The target was the YjcQ protein.

Target sequence: MVDIQLTKDADALICLLYKQYCAKLKDGVPKSQAKMFGSSEDIHQTIAPKWSFENVDETCRELHRAGLIECRYGDDIVWFVQLSDLGVIYMENRFKEGLKSVLEYLNKIRNVLPI

Starting nanobody sequence: EVQLVESGGGVVQPGGSLRLSCAASGFTLSDYHTYWYRQAAGIERELIASIIASGAIIYVDSVKGRFTISRDNSENTMYLQMNSLRAEDTGLYYCARSAQFPYDESPYYPDDFGYWGQGTLVTVSS

Folding the sequences together gives this model.
């Protein structure tokens, strides 16, 4: 398996998205709905408020180039952001204990998180 | 018109091999994230392998070491070499493409995410 290489910002963001995905699943949200995160504006407001919008938007585009999210581009922002099937598999392989594993990692990198 | 056409499916004994092809037209394969999926009867289709636009290759655990995904850019064709086939590999195999070109800022379109081929059937039986 060839490793996907991410910047620090992209790594932080995909982990935050995956954490929310796992938490939604634990709360009984169906998988298809749990993968959805709206626009880069929505992600900025609700997931990464500490970063500039420009950084959130560019980081979403980086994740899309890496194949970890699906989305569409328009009106100078990213729309319809959702974890891709590849993104879910990649994160499941990385965080074998799901929410517990990703929370432990997020605590380890807390100094660079956009929250 | 964007088209993906799978071929190479058939009936094979356990332990056998098959090579699937996905011929693409209307777009350049290497510009997009591309995938192989399979669907067994009565279950949802599942991702099994991918080549993302950067060229990185990812497999699910159940096929690692047995399946090899590859691409021939001069023929605009993606392949799946399947070795050591098992009965649980039986199913309809699809290739697919991401909806958005990752390096293009073209306006979004409201159509479905991704594009799919028609599928090619693989049957592994003794």
């Amino acid at each position: 398996m060839v490793d996907i290489q991410l910047t620090k910002d992209a790594d932080a963001l995909i982990c935050l998205l995956y954490k929310q995905y796992c938490a939604k699943l634990k709360d009984g949200v169906p998988k298809s709905q749990a993968k959805m995160f709206g626009s880069s504006e929505d992600i900025h407001q609700t997931i990464a408020p500490k970063w500039s919008f420009e950084n959130v938007d560019e980081t979403c585009r980086e994740l899309h180039r890496a194949g970890l999210i699906e989305c569409r581009y328009g009106d100078d922002i990213v729309w319809f952001v959702q974890l891709s099937d590849l993104g879910v598999i990649y994160m499941e392989n990385r965080f074998k204990e799901g929410l517990k594993s990703v929370l432990e990692y997020l605590n380890k990198i807390r100094n660079v998180l956009p929250i | 018109e964007v088209q993906l056409v799978e071929s190479g499916g058939g009936v094979v004994q356990p332990g056998g091999s098959l090579r699937l092809s996905c011929a693409a037209s209307g777009f350049t394969l290497s510009d997009y994230h591309t995938y192989w999926y399979r669907q067994a009867a009565g279950i949802e289709r599942e991702l099994i392998a991918s080549i993302i636009a950067s060229g990185a290759i990812i497999y699910v655990d159940s096929v690692k070491g047995r399946f090899t995904i590859s691409r021939d850019n001069s023929e605009n064709t993606m392949y799946l070499q399947m070795n050591s086939l098992r009965a649980e590999d039986t199913g309809l195999y699809y290739c697919a493409r991401s909806a958005q070109f990752p390096y293009d800022e073209s306006p979004y379109y409201p159509d479905d995410f991704g594009y799919w081929g028609q599928g090619t059937l693989v049957t592994v039986s003794s």

All structures and binding effects here are model predictions, and experiments might show otherwise.

Relative to the starting nanobody, the first parent, the replacements His33Tyr and Ile52Asp were predicted to disfavor complex formation. In the binder's CDR1, His33 had hydrogen-bonded to the backbone of target His64 and rested against target Arg65 and Gly67, while CDR2's Ile52 had covered target Ala66. The variant could not be placed reliably. A bulkier ring or a charge beside a methyl group could each have been responsible, and neither was kept.

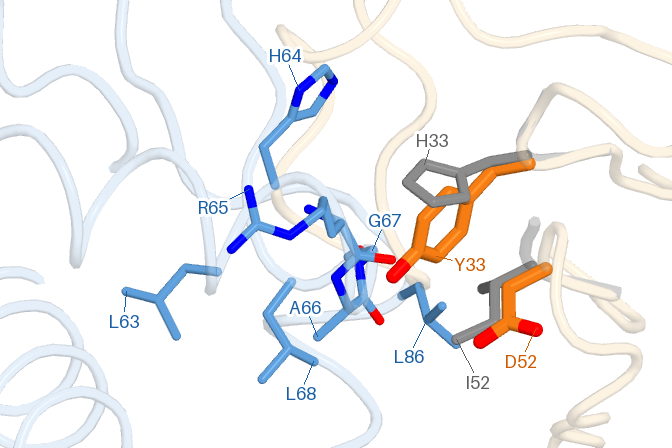
His33Tyr and Ile52Asp are laid onto the parent's pose near target His64, Arg65, Ala66 and Gly67, with old side chains gray, new ones orange and target residues blue. In every panel, a dashed line is a polar contact in that particular model; the text counts only contacts that most of the models share.

Predicted binding with Ile52Thr alone worsened, and the parent stayed. Threonine branches like isoleucine but is shorter and carries a hydroxyl. No dependable pose emerged, so it is only an inference that the nonpolar contact with target Ala66 needed the larger, greasier side chain.

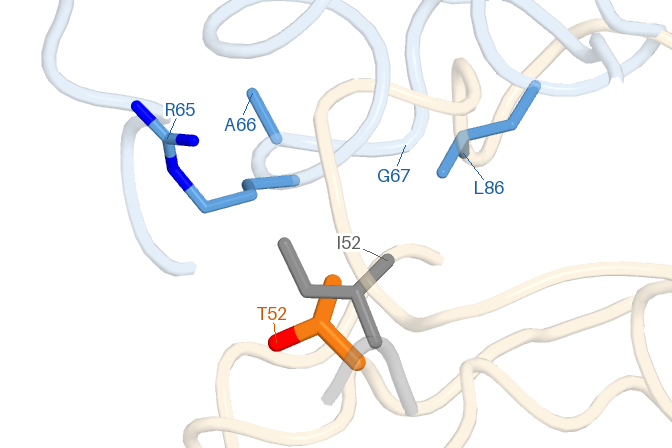
Ile52Thr is overlaid on the parent's pose beside target Arg65, Ala66, Gly67 and Leu86.

According to the prediction, Ser106Ile in CDR3 made the binder worse than the parent at holding the target. The serine had only grazed target Tyr73, and the variant's placement was uncertain, so the contacts did not explain the decline. Serine was retained.

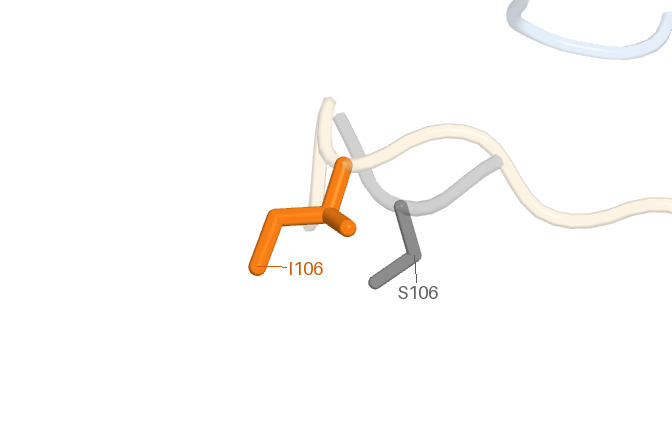
Ser106Ile is shown with no target residue near enough to draw.

For Ala99Ile, computed binding improved on the parent. Both side chains at this CDR3 position made only glancing contact with target Glu70 and Arg72, but further along the loop, binder Pro107 gained packing against target Gly74 and Asp75. The bulky, branched isoleucine may have shifted the loop toward that surface. This variant became the parent.

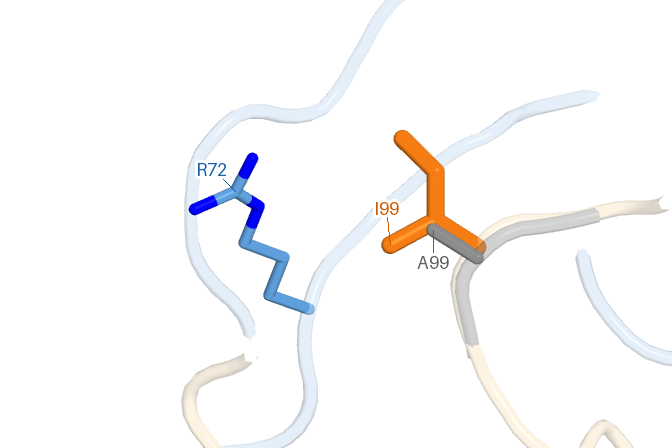
Ala99Ile is shown beside target Arg72.

The modeled complex suggested that Tyr103Asp with Tyr109Asp loosened binding versus the parent. Binder Tyr103 had lain against target Arg65, and aspartate kept that contact while adding a salt bridge. At binder position 109, packing against target Trp79 disappeared. Binder Gln100 gained a hydrogen bond to the backbone of target Tyr73, while binder Glu105 lost its salt bridge to target Arg65, its packing with target Tyr73 and an unfavorable approach to target Glu58. The new salt bridge may therefore have merely displaced an old one. Neither replacement could be blamed separately, and both were dropped.

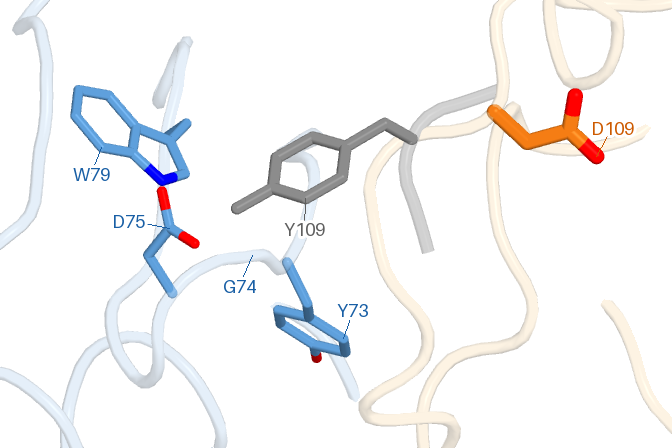
Tyr109Asp is shown with target Tyr73, Gly74, Asp75 and Trp79.

Gln100Arg together with Tyr109Asp was expected to weaken the complex greatly. In the parent, binder Gln100 had fitted against target His64 and Tyr73, and binder Tyr109 against target Trp79. The variant gave no trustworthy pose. A longer, positive side chain may have fitted poorly near target Arg72, but its effect could not be separated from the loss of the tyrosine. The parent stood.

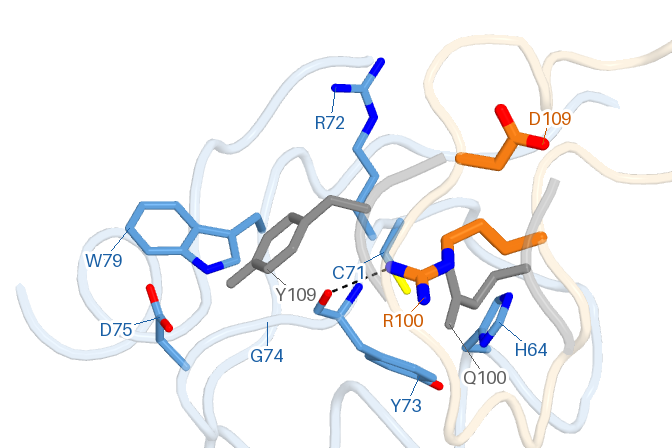
Gln100Arg and Tyr109Asp are shown with target His64, Arg72, Tyr73 and Trp79.

Relative to the parent, Ser98Asn seemed in the model to strongly disfavor complex formation and was set aside. This CDR3 serine had only brushed target Glu70, and the variant's binding geometry was unresolved. The larger amide may have disturbed the loop in this parent, though the contacts offered no explanation.

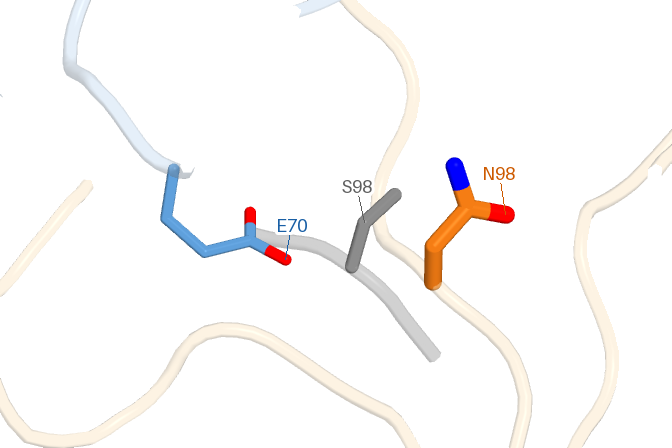
Ser98Asn is shown beside target Glu70.

Predicted binding with Phe101Pro improved greatly. Neither residue made more than marginal contact with target Tyr73. Elsewhere, the binder's framework Lys64 gained packing against target Met1, and the backbone of binder Asp112 lost a hydrogen bond to target Arg72. That exchange hardly accounted for so large a gain. Proline restricts the backbone, and next to binder Pro102 it may have held CDR3 in a shape suited to the target. It joined Ile99 in the parent.

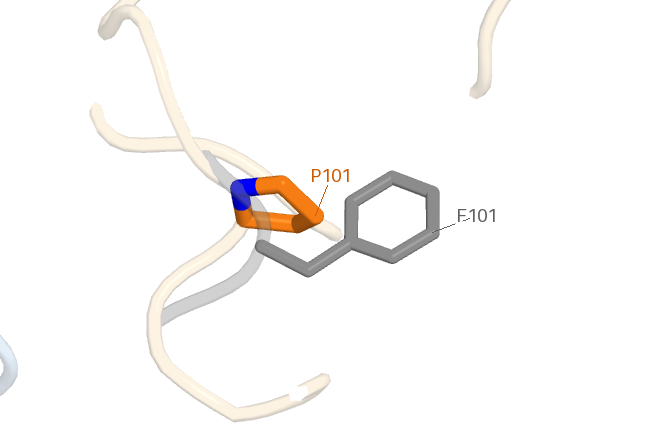
Phe101Pro is shown with no target residue within drawing distance.

According to the prediction, Pro101Ile made the binder far worse at holding the target, so proline stayed. The proline had scarcely reached target Tyr73, yet without it the complex had no reliable arrangement. With both phenylalanine and isoleucine ranking well below proline, backbone shape appeared to matter more here than hydrophobic bulk.

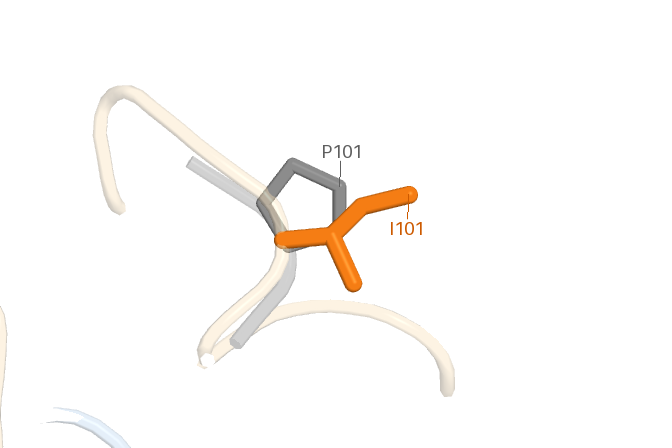
Pro101Ile is laid onto the parent's pose, with no target residue close enough to appear.

For Ser98Asn combined with Tyr108His, computed binding improved relative to the parent. Where serine had skimmed target Glu70, binder Asn98 hydrogen-bonded to target His64, which also gained a bond from the backbone of binder Gln100. Binder His108 lost the tyrosine's backbone-to-backbone bond with target Tyr73 and only lightly touched target Arg72 and Tyr73. Binder Glu105 gave up salt bridges to target Arg61 and Arg65, along with packing against target Tyr73. The new bonds may have outweighed these losses. Since Ser98Asn alone had fared badly, its effect probably depended on His108, Pro101 or both. The two replacements were carried forward, with neither credited alone.

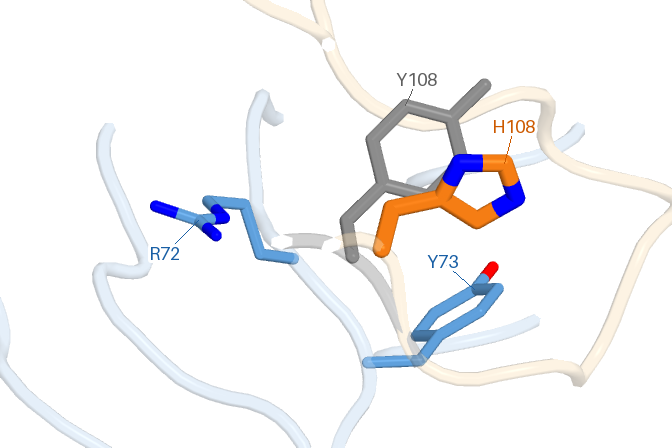
Tyr108His is shown beside target Arg72 and Tyr73.

The modeled complex suggested that Tyr35Phe in CDR1 left binding about the same as the parent's. Removing the hydroxyl eliminated a hydrogen bond to target Glu70, and phenylalanine found no lasting contact. The bond apparently contributed little, perhaps because water could satisfy the glutamate equally well. The parent kept tyrosine.

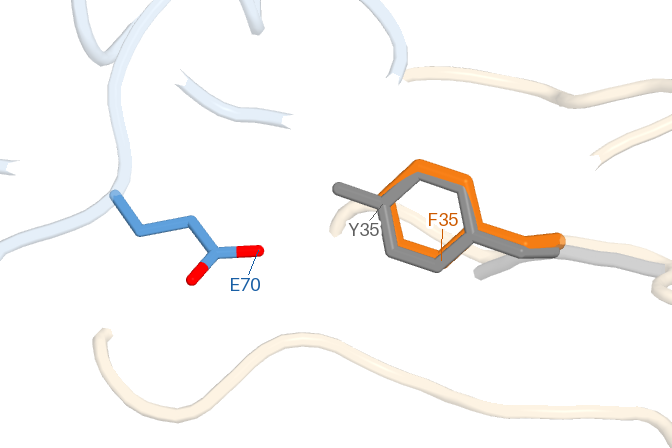
Tyr35Phe is shown beside target Glu70.

Gln100Leu with Tyr103Ala was expected to weaken the complex severely. Binder Gln100 had nestled against target His64, Arg72 and Tyr73, bonding through its backbone to His64 and through its side chain to the Tyr73 backbone. Binder Tyr103 had covered target Arg65. Leucine cannot supply the amide's hydrogen bond, and alanine lacks the ring's broad surface, so either loss could have mattered. The variant had no credible pose and was not adopted.

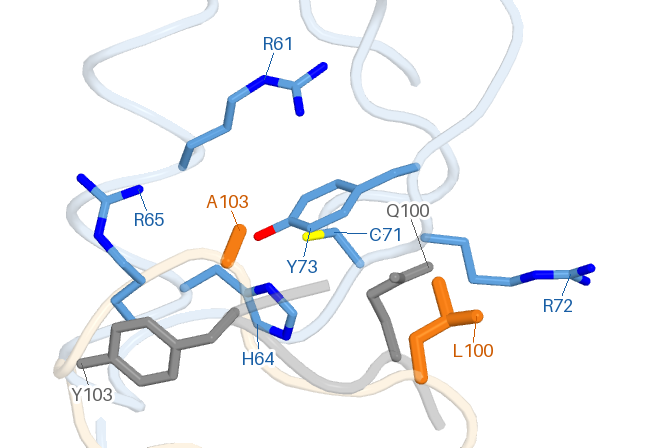
Gln100Leu and Tyr103Ala are overlaid on the parent's pose near target His64, Arg65, Arg72 and Tyr73.

Relative to the parent, His33Phe was predicted to strongly disfavor complex formation. Phenylalanine still lay against target Arg65 and Gly67 and also touched target His64, but it could not hydrogen-bond to that residue's backbone. Target His64 also lost its bond with binder Asn98 and its packing with binder Pro102. An aromatic ring alone thus seemed insufficient, and histidine's ring nitrogen may have helped align the neighboring contacts. Histidine was retained.

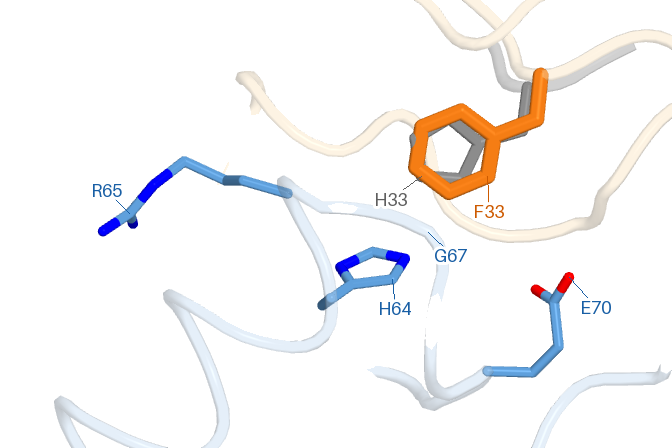
His33Phe is shown with target His64, Arg65, Gly67 and Glu70.

Modeled binding with His33Asp worsened sharply, leaving the parent in place. No reliable structure was available to inspect, but aspartate lacks a ring to lay against target Arg65 and Gly67, and its carboxylate cannot donate a hydrogen bond to the backbone of target His64. Histidine's combination of a compact ring and a donor seemed the likeliest requirement.

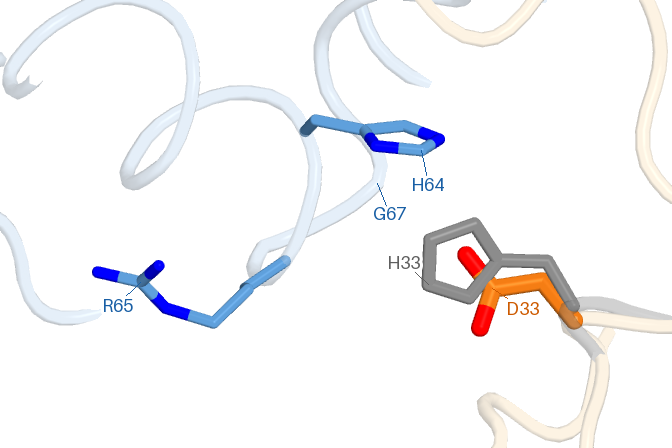
His33Asp is laid onto the parent's pose beside target His64, Arg65 and Gly67.

According to the prediction, Asn98Ser with Tyr109Asp made the binder about as good as the parent at holding the target. Restoring serine traded the bond to target His64 for a faint contact with target Glu70. Binder His108 gained packing against target Arg72 and a backbone-to-backbone bond with target Tyr73, while binder Ile52 lost its contact with target Ala66. These shifts may have balanced out. Binder Tyr109 no longer had a stable target contact in this parent, and aspartate made none either, which may explain why it was tolerated. The parent was kept.

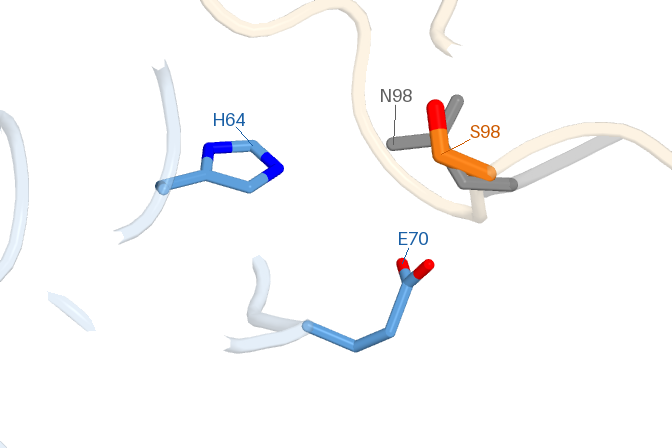
Asn98Ser is shown with target His64 and Glu70.

For Pro102Asn with Pro110Ala, predicted binding deteriorated greatly relative to the parent. Binder Pro102 had sat against target His64 and Arg65, with its backbone hydrogen-bonded to target Tyr73, whereas binder Pro110 had hardly met target Arg72. The variant could not be positioned with confidence. Lost packing or a more flexible CDR3 were both plausible causes, but neither proline was tested alone. Both stayed.

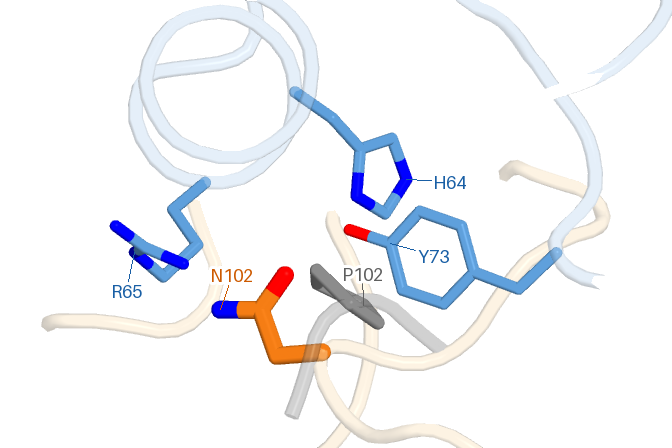
Pro102Asn is shown with target His64, Arg65 and Tyr73.

The highest-ranked design carried Ser98Asn, Ala99Ile, Phe101Pro and Tyr108His, all in CDR3. It was predicted to bind far better than the start, and its interface was modeled with confidence.

Final sequence: EVQLVESGGGVVQPGGSLRLSCAASGFTLSDYHTYWYRQAAGIERELIASIIASGAIIYVDSVKGRFTISRDNSENTMYLQMNSLRAEDTGLYYCARNIQPPYDESPHYPDDFGYWGQGTLVTVSS

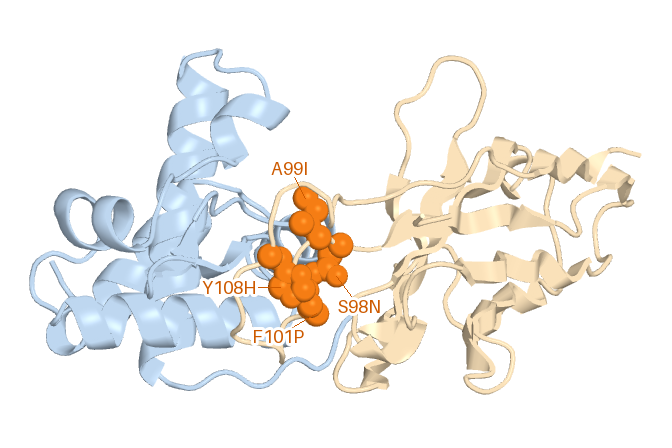
The whole final complex is shown with the target pale blue, the binder pale orange and the side chains that differ from the start as orange spheres.

The predictions favored a binder that gripped both the target's helix around His64 and Arg65 and its strand at Arg72 and Tyr73. The clearest preferences were histidine at binder position 33, offering a ring and a hydrogen bond to the target backbone, and proline at 101, probably for loop shape. Isoleucine was preferred to alanine at 99 and ultimately rested against target Arg72. The binder's Gln100 amide, Pro102 ring and Tyr103 aromatic face supplied central contacts, although they were only tested in paired replacements. Asn98 was favored only alongside Pro101 and His108.

Around that core, binder position 52 favored nonpolar isoleucine against target Ala66. Binder Tyr37, Leu47 and Ile58 covered the target patch of Asp85, Leu86 and Ile89, but were never varied, while the hydroxyl of binder Tyr35 appeared dispensable. The predictions argued against replacing His33, putting polar residues at 52 or isoleucine at 106, and removing the central CDR3 prolines. No variant that added a charge improved predicted binding, even when it formed a new salt bridge.